# Editing a minibinder against 3-dehydroquinate dehydratase

Our target is 3-dehydroquinate dehydratase: MSAKAKILLVNGPNLNLLGRREPGHYGHHTLDSIVQNMKNTANSADVELEHIQSNAEHELIDAIHSTDANFIIINPAAFTHTSVAIRDAILGVAIPFIEVHLSNVHAREPFRHHSYFSDKAVGVICGLGADGYQFALKSAINRLQGPSA

We start from this minibinder: EVVLDFSDDESEILFSALEALAKQLPDDQKFIVIADVAPIEDEEDGLVELEEPKASESGDVTTYELTLDVYFYDEDFNFTESVVLPGIILEQQ

Here is the predicted structure of the unmutated complex.
């Protein structure tokens, strides 16, 4: 039988601060709790979830280059609007991905409307807070185990 | 900047709707889901208030309507269709 499917979760800068200052401002979930809940969901579907969060662009790029994951879920945070390098890293490894944002980025400043990821993503999920990660995960799992099997 | 924080009951309703949507997606179709806090005009026979959401006047509970705008694209990023999933009620006290 085939090996267990794997998903890489990539979180960009400052997301390590979720829930650590004023939970109401960033919601009541920490990043660690979000990731653990996602790992529980993935394990229940016999899918492995790996995670990296970094403020350093090159660490995210290197993780993407070295991954053996079948699917990527990425919240690029501030790199959404600036990082051709991360965009090119994902396209270079040719792994399908879903882009996630906690807030509705389209309701914020005009410069936040442009994403270096959205035009190549399988999907984009904005404005669902922590639930956006779970929806991205369930969508990724469904695509990995979908009707083509 | 506002990040929505759903109750367990709201999350269950939301996941049910999103799971149904995710299972309908073809392998070759891309999607964009945007959550927006806005009135739903077409479901109210045109009686939806055209102002931005305000605190409910029914006491100490603030009520908002969440809509999910879903856009579908083909593999070349050409728009194909869109769907609005209305009717998720959020309460804030």
């Amino acid at each position: 039988m085939s090996a267990k499917a794997k998903i890489l979760l990539v979180n960009g800068p400052n997301l390590n601060l979720l829930g650590r200052r004023e939970p109401g401002h960033y919601g009541h979930h920490t990043l660690d709790s979000i990731v653990q809940n996602m790992k529980n969901t993935a394990n229940s579907a016999d899918v492995e979830l790996e995670h990296i969060q970094s403020n350093a662009e090159h660490e995210l790029i290197d993780a993407i280059h070295s991954t053996d994951a079948n699917f990527i879920i990425i919240n690029p945070a501030a790199f959404t609007h600036t990082s051709v390098a991360i965009r090119d890293a994902i396209l270079g490894v040719a792994i399908p991905f879903i882009e996630v944002h906690l807030s509705n980025v389209h309701a914020r400043e005009p410069f936040r409307h442009h994403s270096y990821f959205s035009d190549k993503a399988v999907g984009v999920i904005c404005g669902l807070g922590a639930d956006g990660y779970q929806f991205a995960l369930k969508s990724a799992i469904n695509r990995l185990q979908g009707p083509s099997a | 900047e506002v990040v929505l924080d759903f109750s367990d009951d709201e999350s269950e309703i939301l996941f049910s709707a999103l799971e149904a949507l995710a299972k309908q997606l073809p392998d070759d179709q891309k999607f964009i889901v945007i959550a927006d806090v806005a009135p739903i005009e077409d479901e109210e026979d045109g009686l939806v208030e055209l102002e931005e959401p305000k605190a409910s006047e029914s006491g100490d509970v603030t009520t908002y309507e969440l809509t999910l705008d879903v856009y579908f694209y083909d593999e070349d990023f050409n728009f194909t269709e869109s769907v609005v999933l209305p009717g998720i009620i959020l309460e804030q006290q």

Every structure and outcome here is a model's prediction, and none has been tested by experiment.

## A35G

We begin with A35G. The binder's A35 sits in its first strand, where its backbone hydrogen-bonds to the target's N104 and C126, and it rests against G127 and L128. Per the model, binding moves downward relative to the parent, our best design so far. The variant cannot be placed reliably on the target. Glycine removes a methyl group and frees the backbone, which may loosen the strand. We keep the parent.

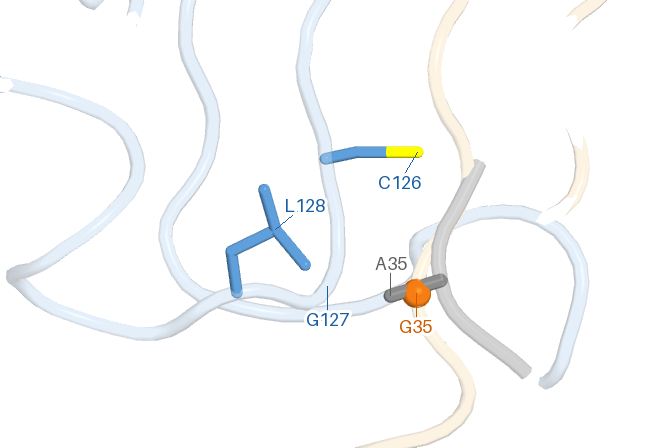
A35G beside the target's C126, G127 and L128, with the old side chain gray, the new one orange and target residues blue. Only one of the repeated predictions is pictured each time, with dashes for its possible hydrogen bonds; only those that persist from model to model count as bonds in the text.

## V33I and I34T

In the same strand, V33 pairs its backbone with the target's V124 and C126, while I34 leans on the target's H106. For this binder, V33I with I34T is predicted to help binding. I33 keeps the pairing and also reaches the target's I125 and F135, whereas T34 only grazes N104 and C126. Elsewhere, the binder gains contacts with the target's F111, R112 and D119 but loses a salt bridge to R108. Isoleucine's extra carbon plausibly fills hydrophobic space, though neither edit is tested alone. Both carry forward.

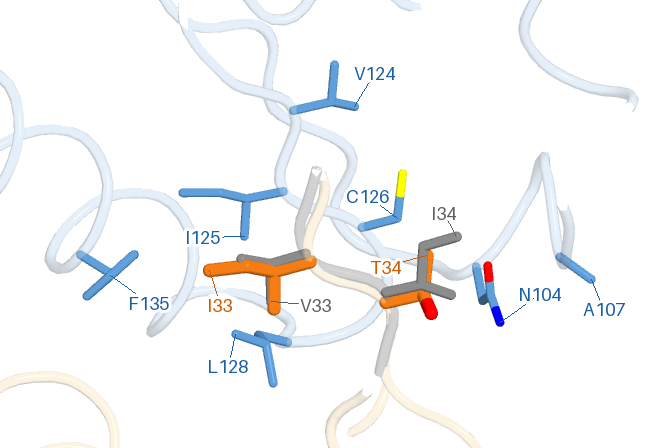
V33I and I34T with target residues including N104, I125, C126 and F135.

## L25T and I33Y

The binder's L25 is a loop residue with no lasting target contact, and I33 lies against the target's I125 and F135. Under L25T and I33Y, predicted affinity falls sharply. No dependable bound structure emerges. Tyrosine may be too bulky and polar for that spot, but L25T could also disturb the binder's fold. The parent stays.

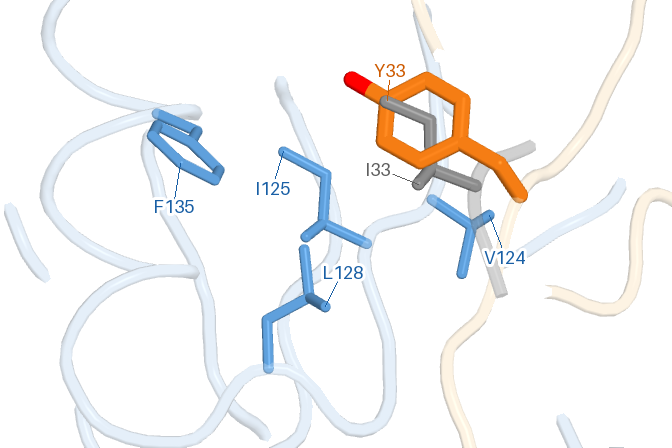
I33Y near the target's V124, I125, L128 and F135.

## A35G beside the edited strand residues

Now A35G comes on the parent carrying I33 and T34, where A35 still touches the target's N104, C126, G127 and L128. The thing to know is that it weakens the predicted interaction. Again the placement is uncertain, so the new neighbors do not seem to compensate for glycine. We drop the edit.

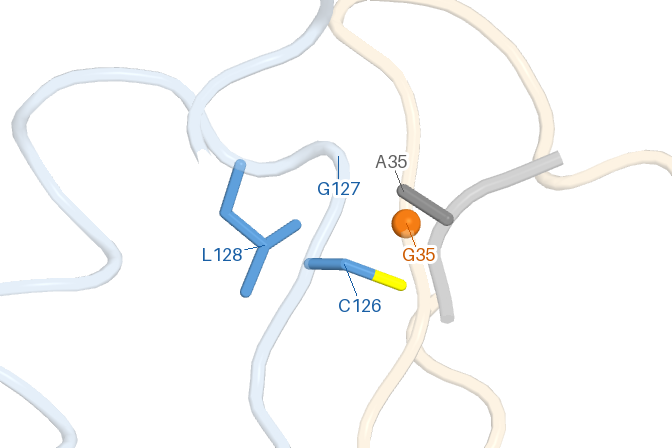
A35G beside the target's C126, G127 and L128.

## A55S

A55 lies in a binder loop and makes no regular contact with the target. With A55S, predicted affinity improves. Serine stays clear of the target too. The binder's F31 picks up the target's F135, and its K30 loses a hydrogen bond to the target's D119, but the contacts offer no direct explanation. S55 joins the parent.

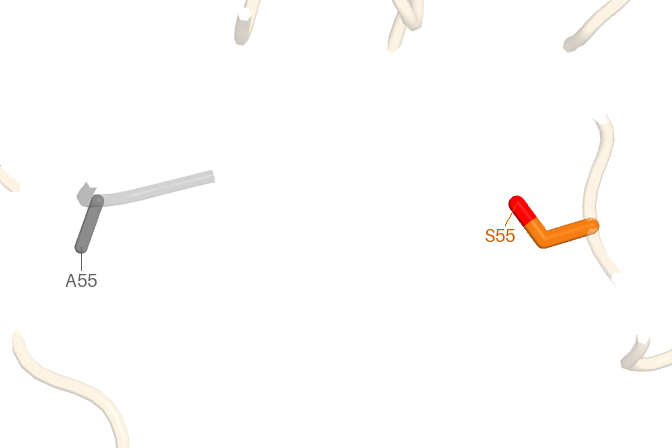
A55S, with the old binder laid onto the new pose and no target residue near enough to draw.

## K30R and A35G

Here K30R accompanies A35G. The binder's K30, just before the first strand, touches the target's V122, while A35 sits against G127 and L128. Per the model, binding drops far below the parent's. R30 hydrogen-bonds to the backbone of the target's D119 and touches K120. G35 keeps its backbone bonds but loses G127 and L128. The binder also shifts, and its V3, D5 and F6 give up contacts. The missing methyl may contribute, though we cannot separate the edits. Neither is kept.

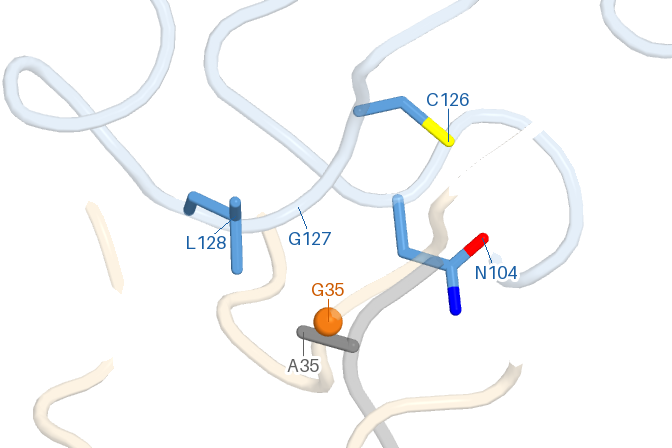
A35G with the target's N104, C126, G127 and L128.

## D27P, A35G and L47V

The binder's D27, in a loop, makes a backbone hydrogen bond to the target's R143. A35 holds its place by the target's C126, and the binder's loop residue L47 has no persistent target contact. Together, D27P, A35G and L47V are predicted to hinder binding severely. The model finds no trustworthy arrangement. Glycine is a suspect, given its showing alone, but the other edits may add to the loss. The parent stands.

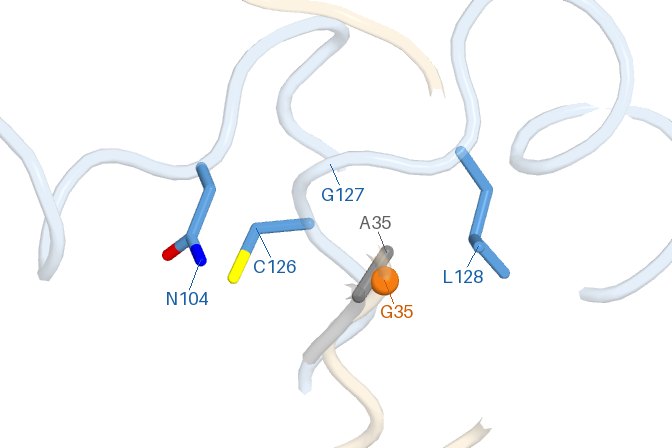
A35G near the target's N104, C126, G127 and L128.

## A20K, K30R and A35G

A20, in the binder's first helix, stays off the target. K30 touches the target's V122, and A35 its G127 and L128. Under A20K, K30R and A35G, computed affinity moves downward. K20 makes no lasting contact, and R30 hydrogen-bonds to the backbone of the target's K120 and A121. G35 again keeps its backbone bonds while losing G127 and L128, which suggests that strand pairing alone is not enough here. We leave these edits behind.

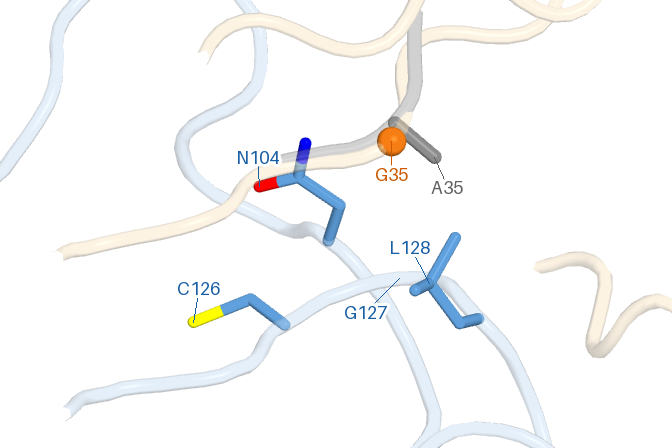
A35G alongside the target's N104, C126, G127 and L128.

## L18F, D28Y and I33M

The binder's helix residue L18 and strand residue I33 both meet the target's F135, while the binder's loop residue D28 just brushes R143. The thing to know about L18F, D28Y and I33M is that they greatly weaken the modelled interaction. F18 leaves F135 and only skims the target's S139, and Y28 still barely reaches R143. M33 keeps its contacts and adds the target's L128, but the binder's F31 loses F135. Larger side chains may crowd this patch, though no single edit can be blamed. The parent remains.

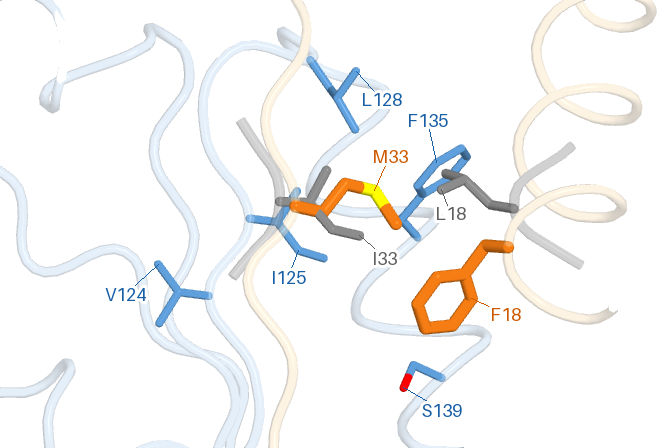
I33M and L18F with the target's V124, I125, L128, F135 and S139.

## F15W

F15, on the binder's first helix, spans the target's D131, Q134 and F135. With F15W, predicted affinity worsens. Tryptophan keeps Q134 and F135 but trades D131 for K138, and the binder's Q29 loses its backbone bond to the target's R143. The larger ring probably sits less well along this target helix. We retain F15.

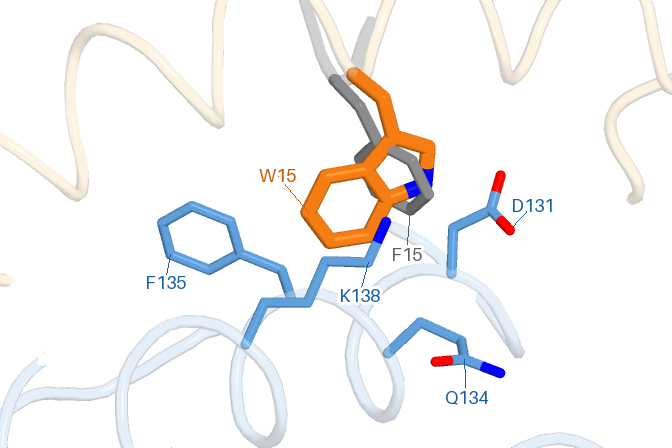
F15W against the target's D131, Q134, F135 and K138.

## S11R

On the same binder helix, S11 hydrogen-bonds to the target's D131. Per the model, binding after S11R moves steeply downward. Arginine does form a salt bridge with D131, but the binder's F15 loses that residue, and contacts with the target's L102 and R143 also go. A long side chain likely disrupts a close fit that serine allows, despite the attractive charge. S11 stays.

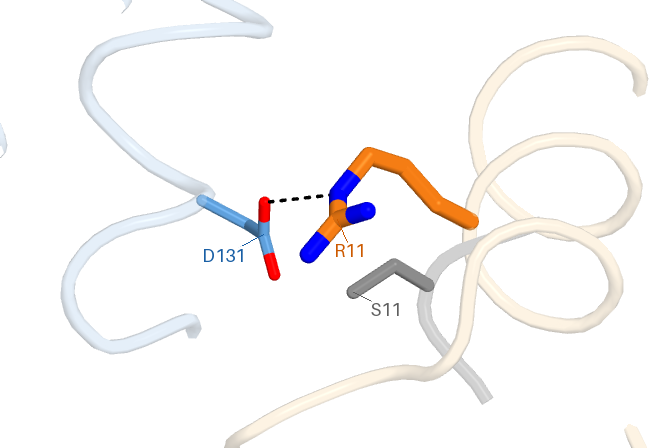
S11R beside the target's D131.

## F15Y

F15Y adds a hydroxyl to the binder ring lying across the target's D131, Q134 and F135. For this binder, the edit is predicted to hinder binding. Tyrosine hydrogen-bonds to D131, but neither it nor the binder's F31 now touches F135. Like tryptophan, it gives up one end of the surface that phenylalanine covers, which may explain both results. The parent is unchanged.

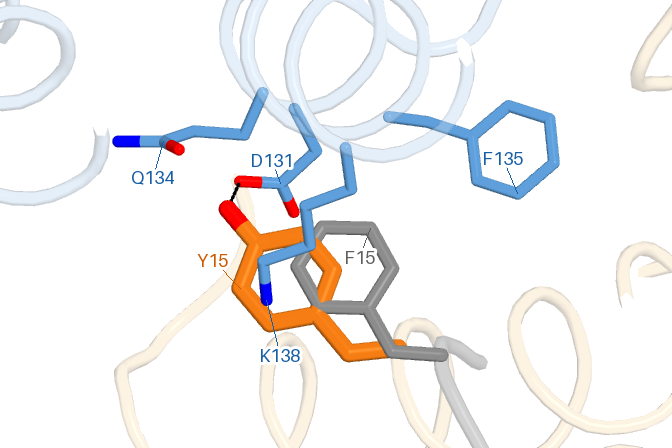
F15Y against the target's D131, Q134, F135 and K138.

## F77Y

F77 reaches from a binder loop to the target's S118 and D119. Under F77Y, expected affinity falls a long way. Tyrosine keeps both contacts and adds the target's R112, while elsewhere the binder's Q29 and F31 let go of R143 and F135. Accommodating the hydroxyl may nudge the interface, but the local contacts do not explain so large a loss. We keep F77.

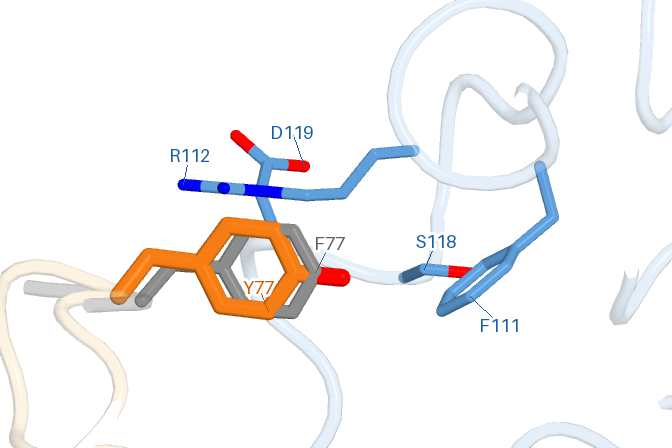
F77Y with the target's F111, R112, S118 and D119.

## K23A and T34I

The binder's helix residue K23 has no sustained target contact, and T34 lightly touches the target's N104 and C126. The thing to know about K23A with T34I is that the pair strengthens the predicted interaction. A23 remains off the target, the restored I34 settles against C126, and the binder's V3 gains the target's Y26. Isoleucine may pack better here, while alanine may steady the helix. This also hints that V33I drove the earlier gain. Both edits carry forward.

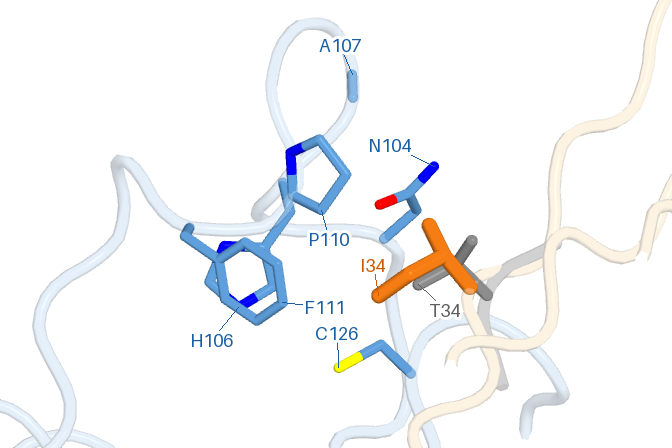
T34I among target residues including N104, H106, F111 and C126.

## L14I and A35G

The binder's helix residue L14 touches the target's L128 and D131, and A35 touches G127 and L128. With L14I and A35G, predicted affinity is much worse. The model cannot settle on a binding position. Both edits alter the packing around L128, which may be why, though L14I is not tested alone. We stay with the parent.

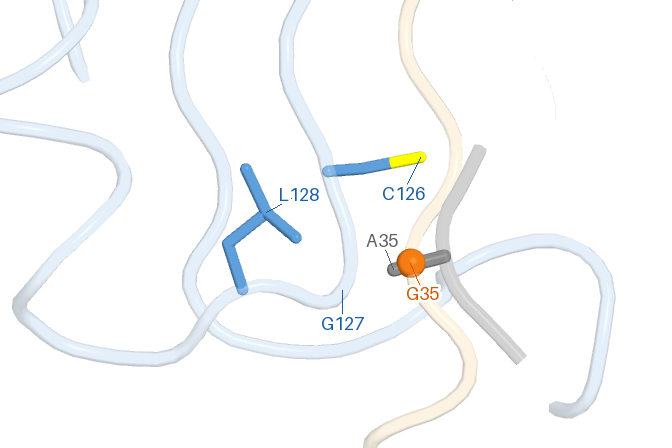
A35G next to the target's C126, G127 and L128.

## S11K, F31A and Y73F

The binder's S11 hydrogen-bonds to the target's D131. F31 pairs its backbone with the target's V122 and V124 and covers G123, I125 and F135, while Y73, in the binder's second strand, touches the target's F111. Per the model, binding after S11K, F31A and Y73F falls far below the parent's. No reliable complex emerges. Removing the F31 ring probably leaves a cavity, and lysine may repeat arginine's trouble at position 11, but the effects are entangled. None is kept.

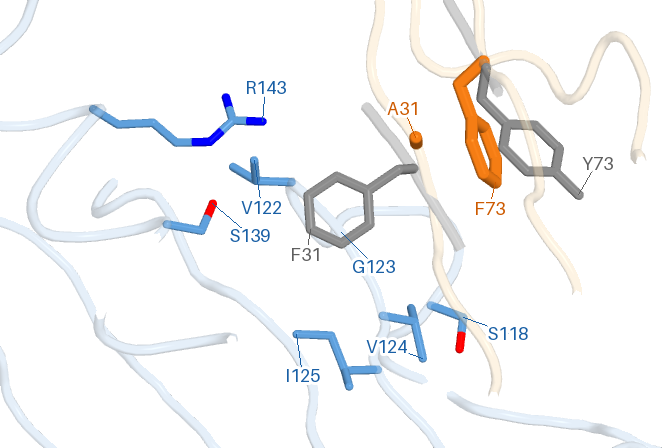
F31A and Y73F with target residues including V122, G123, V124 and I125.

## F6R and A35M

F6, in the binder's opening loop, rests on the target's L128 and D131, and A35 meets L128 from the strand. For this binder, F6R with A35M is predicted to hinder binding badly. Its position on the target becomes uncertain. Arginine brings charge to a hydrophobic contact and methionine may overfill alanine's space, so either could be responsible. The parent holds.

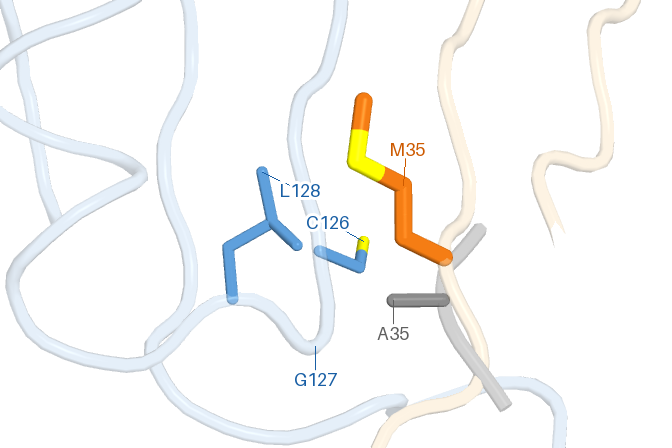
A35M beside the target's C126, G127 and L128.

## V3I, D5E and D27P

These edits all lie in binder loops. V3 touches the target's Y26 and L102, D5 touches G27 and hydrogen-bonds to H29, and the binder's D27 now only grazes the target's R143 and P147. Under V3I, D5E and D27P, predicted affinity moves upward. I3 keeps L102, E5 lies against H29 without the hydrogen bond, and P27 brushes R143. These contacts do not explain the gain, though proline might stiffen its loop. All three carry forward.

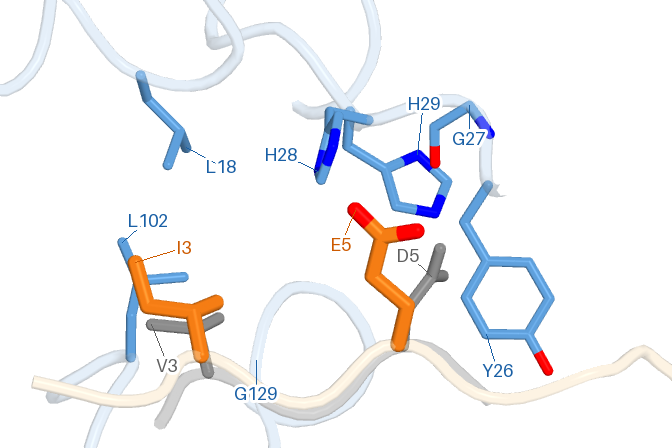
V3I and D5E with target residues including Y26, G27, H29 and L102.

## The resulting design

That last variant is the best overall: EVILEFSDDESEILFSALEALAAQLPPDQKFIIIADVAPIEDEEDGLVELEEPKSSESGDVTTYELTLDVYFYDEDFNFTESVVLPGIILEQQ

It differs from the start by V3I, D5E, K23A, D27P, V33I and A55S. The model is confident of its interface and predicts much better binding than for the starting design.

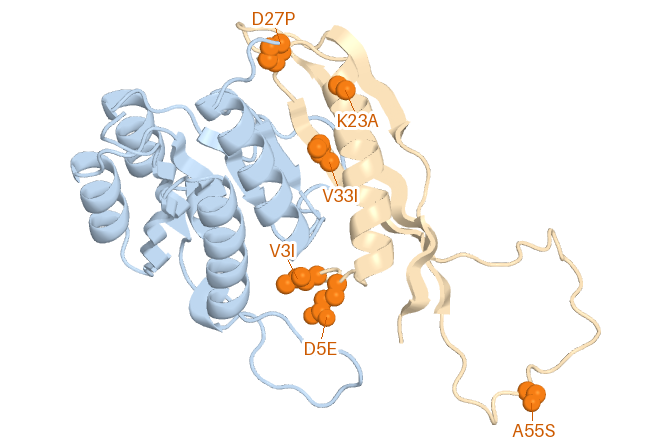
The whole final complex, with the target pale blue, the binder pale orange and side chains that differ from the start as orange spheres.

## What this target wants

The predictions favor a binder strand, positions 31 to 35, that pairs with the target's backbone at V122, V124 and C126 and carries well-fitted hydrophobic side chains. That means F31 and I33 against the target's I125 and F135, isoleucines at 32 and 34, and a small alanine at 35 against G127 and L128.

Beside that strand, they favor the binder's F6 and L14 on the target's L128, its F15 and L18 on F135, and a short polar S11 bonding to D131. At the edge, the binder's F77 suits the target's S118 and D119.

They argue against glycine at binder position 35, arginine at 11, tryptophan or tyrosine at 15, and tyrosine at 77. Bulkier residues at 33 and 35 and alanine at 31 also look risky, though they appear only alongside other edits. In these models, a new salt bridge or hydrogen bond is a poor trade when it disturbs the existing packing.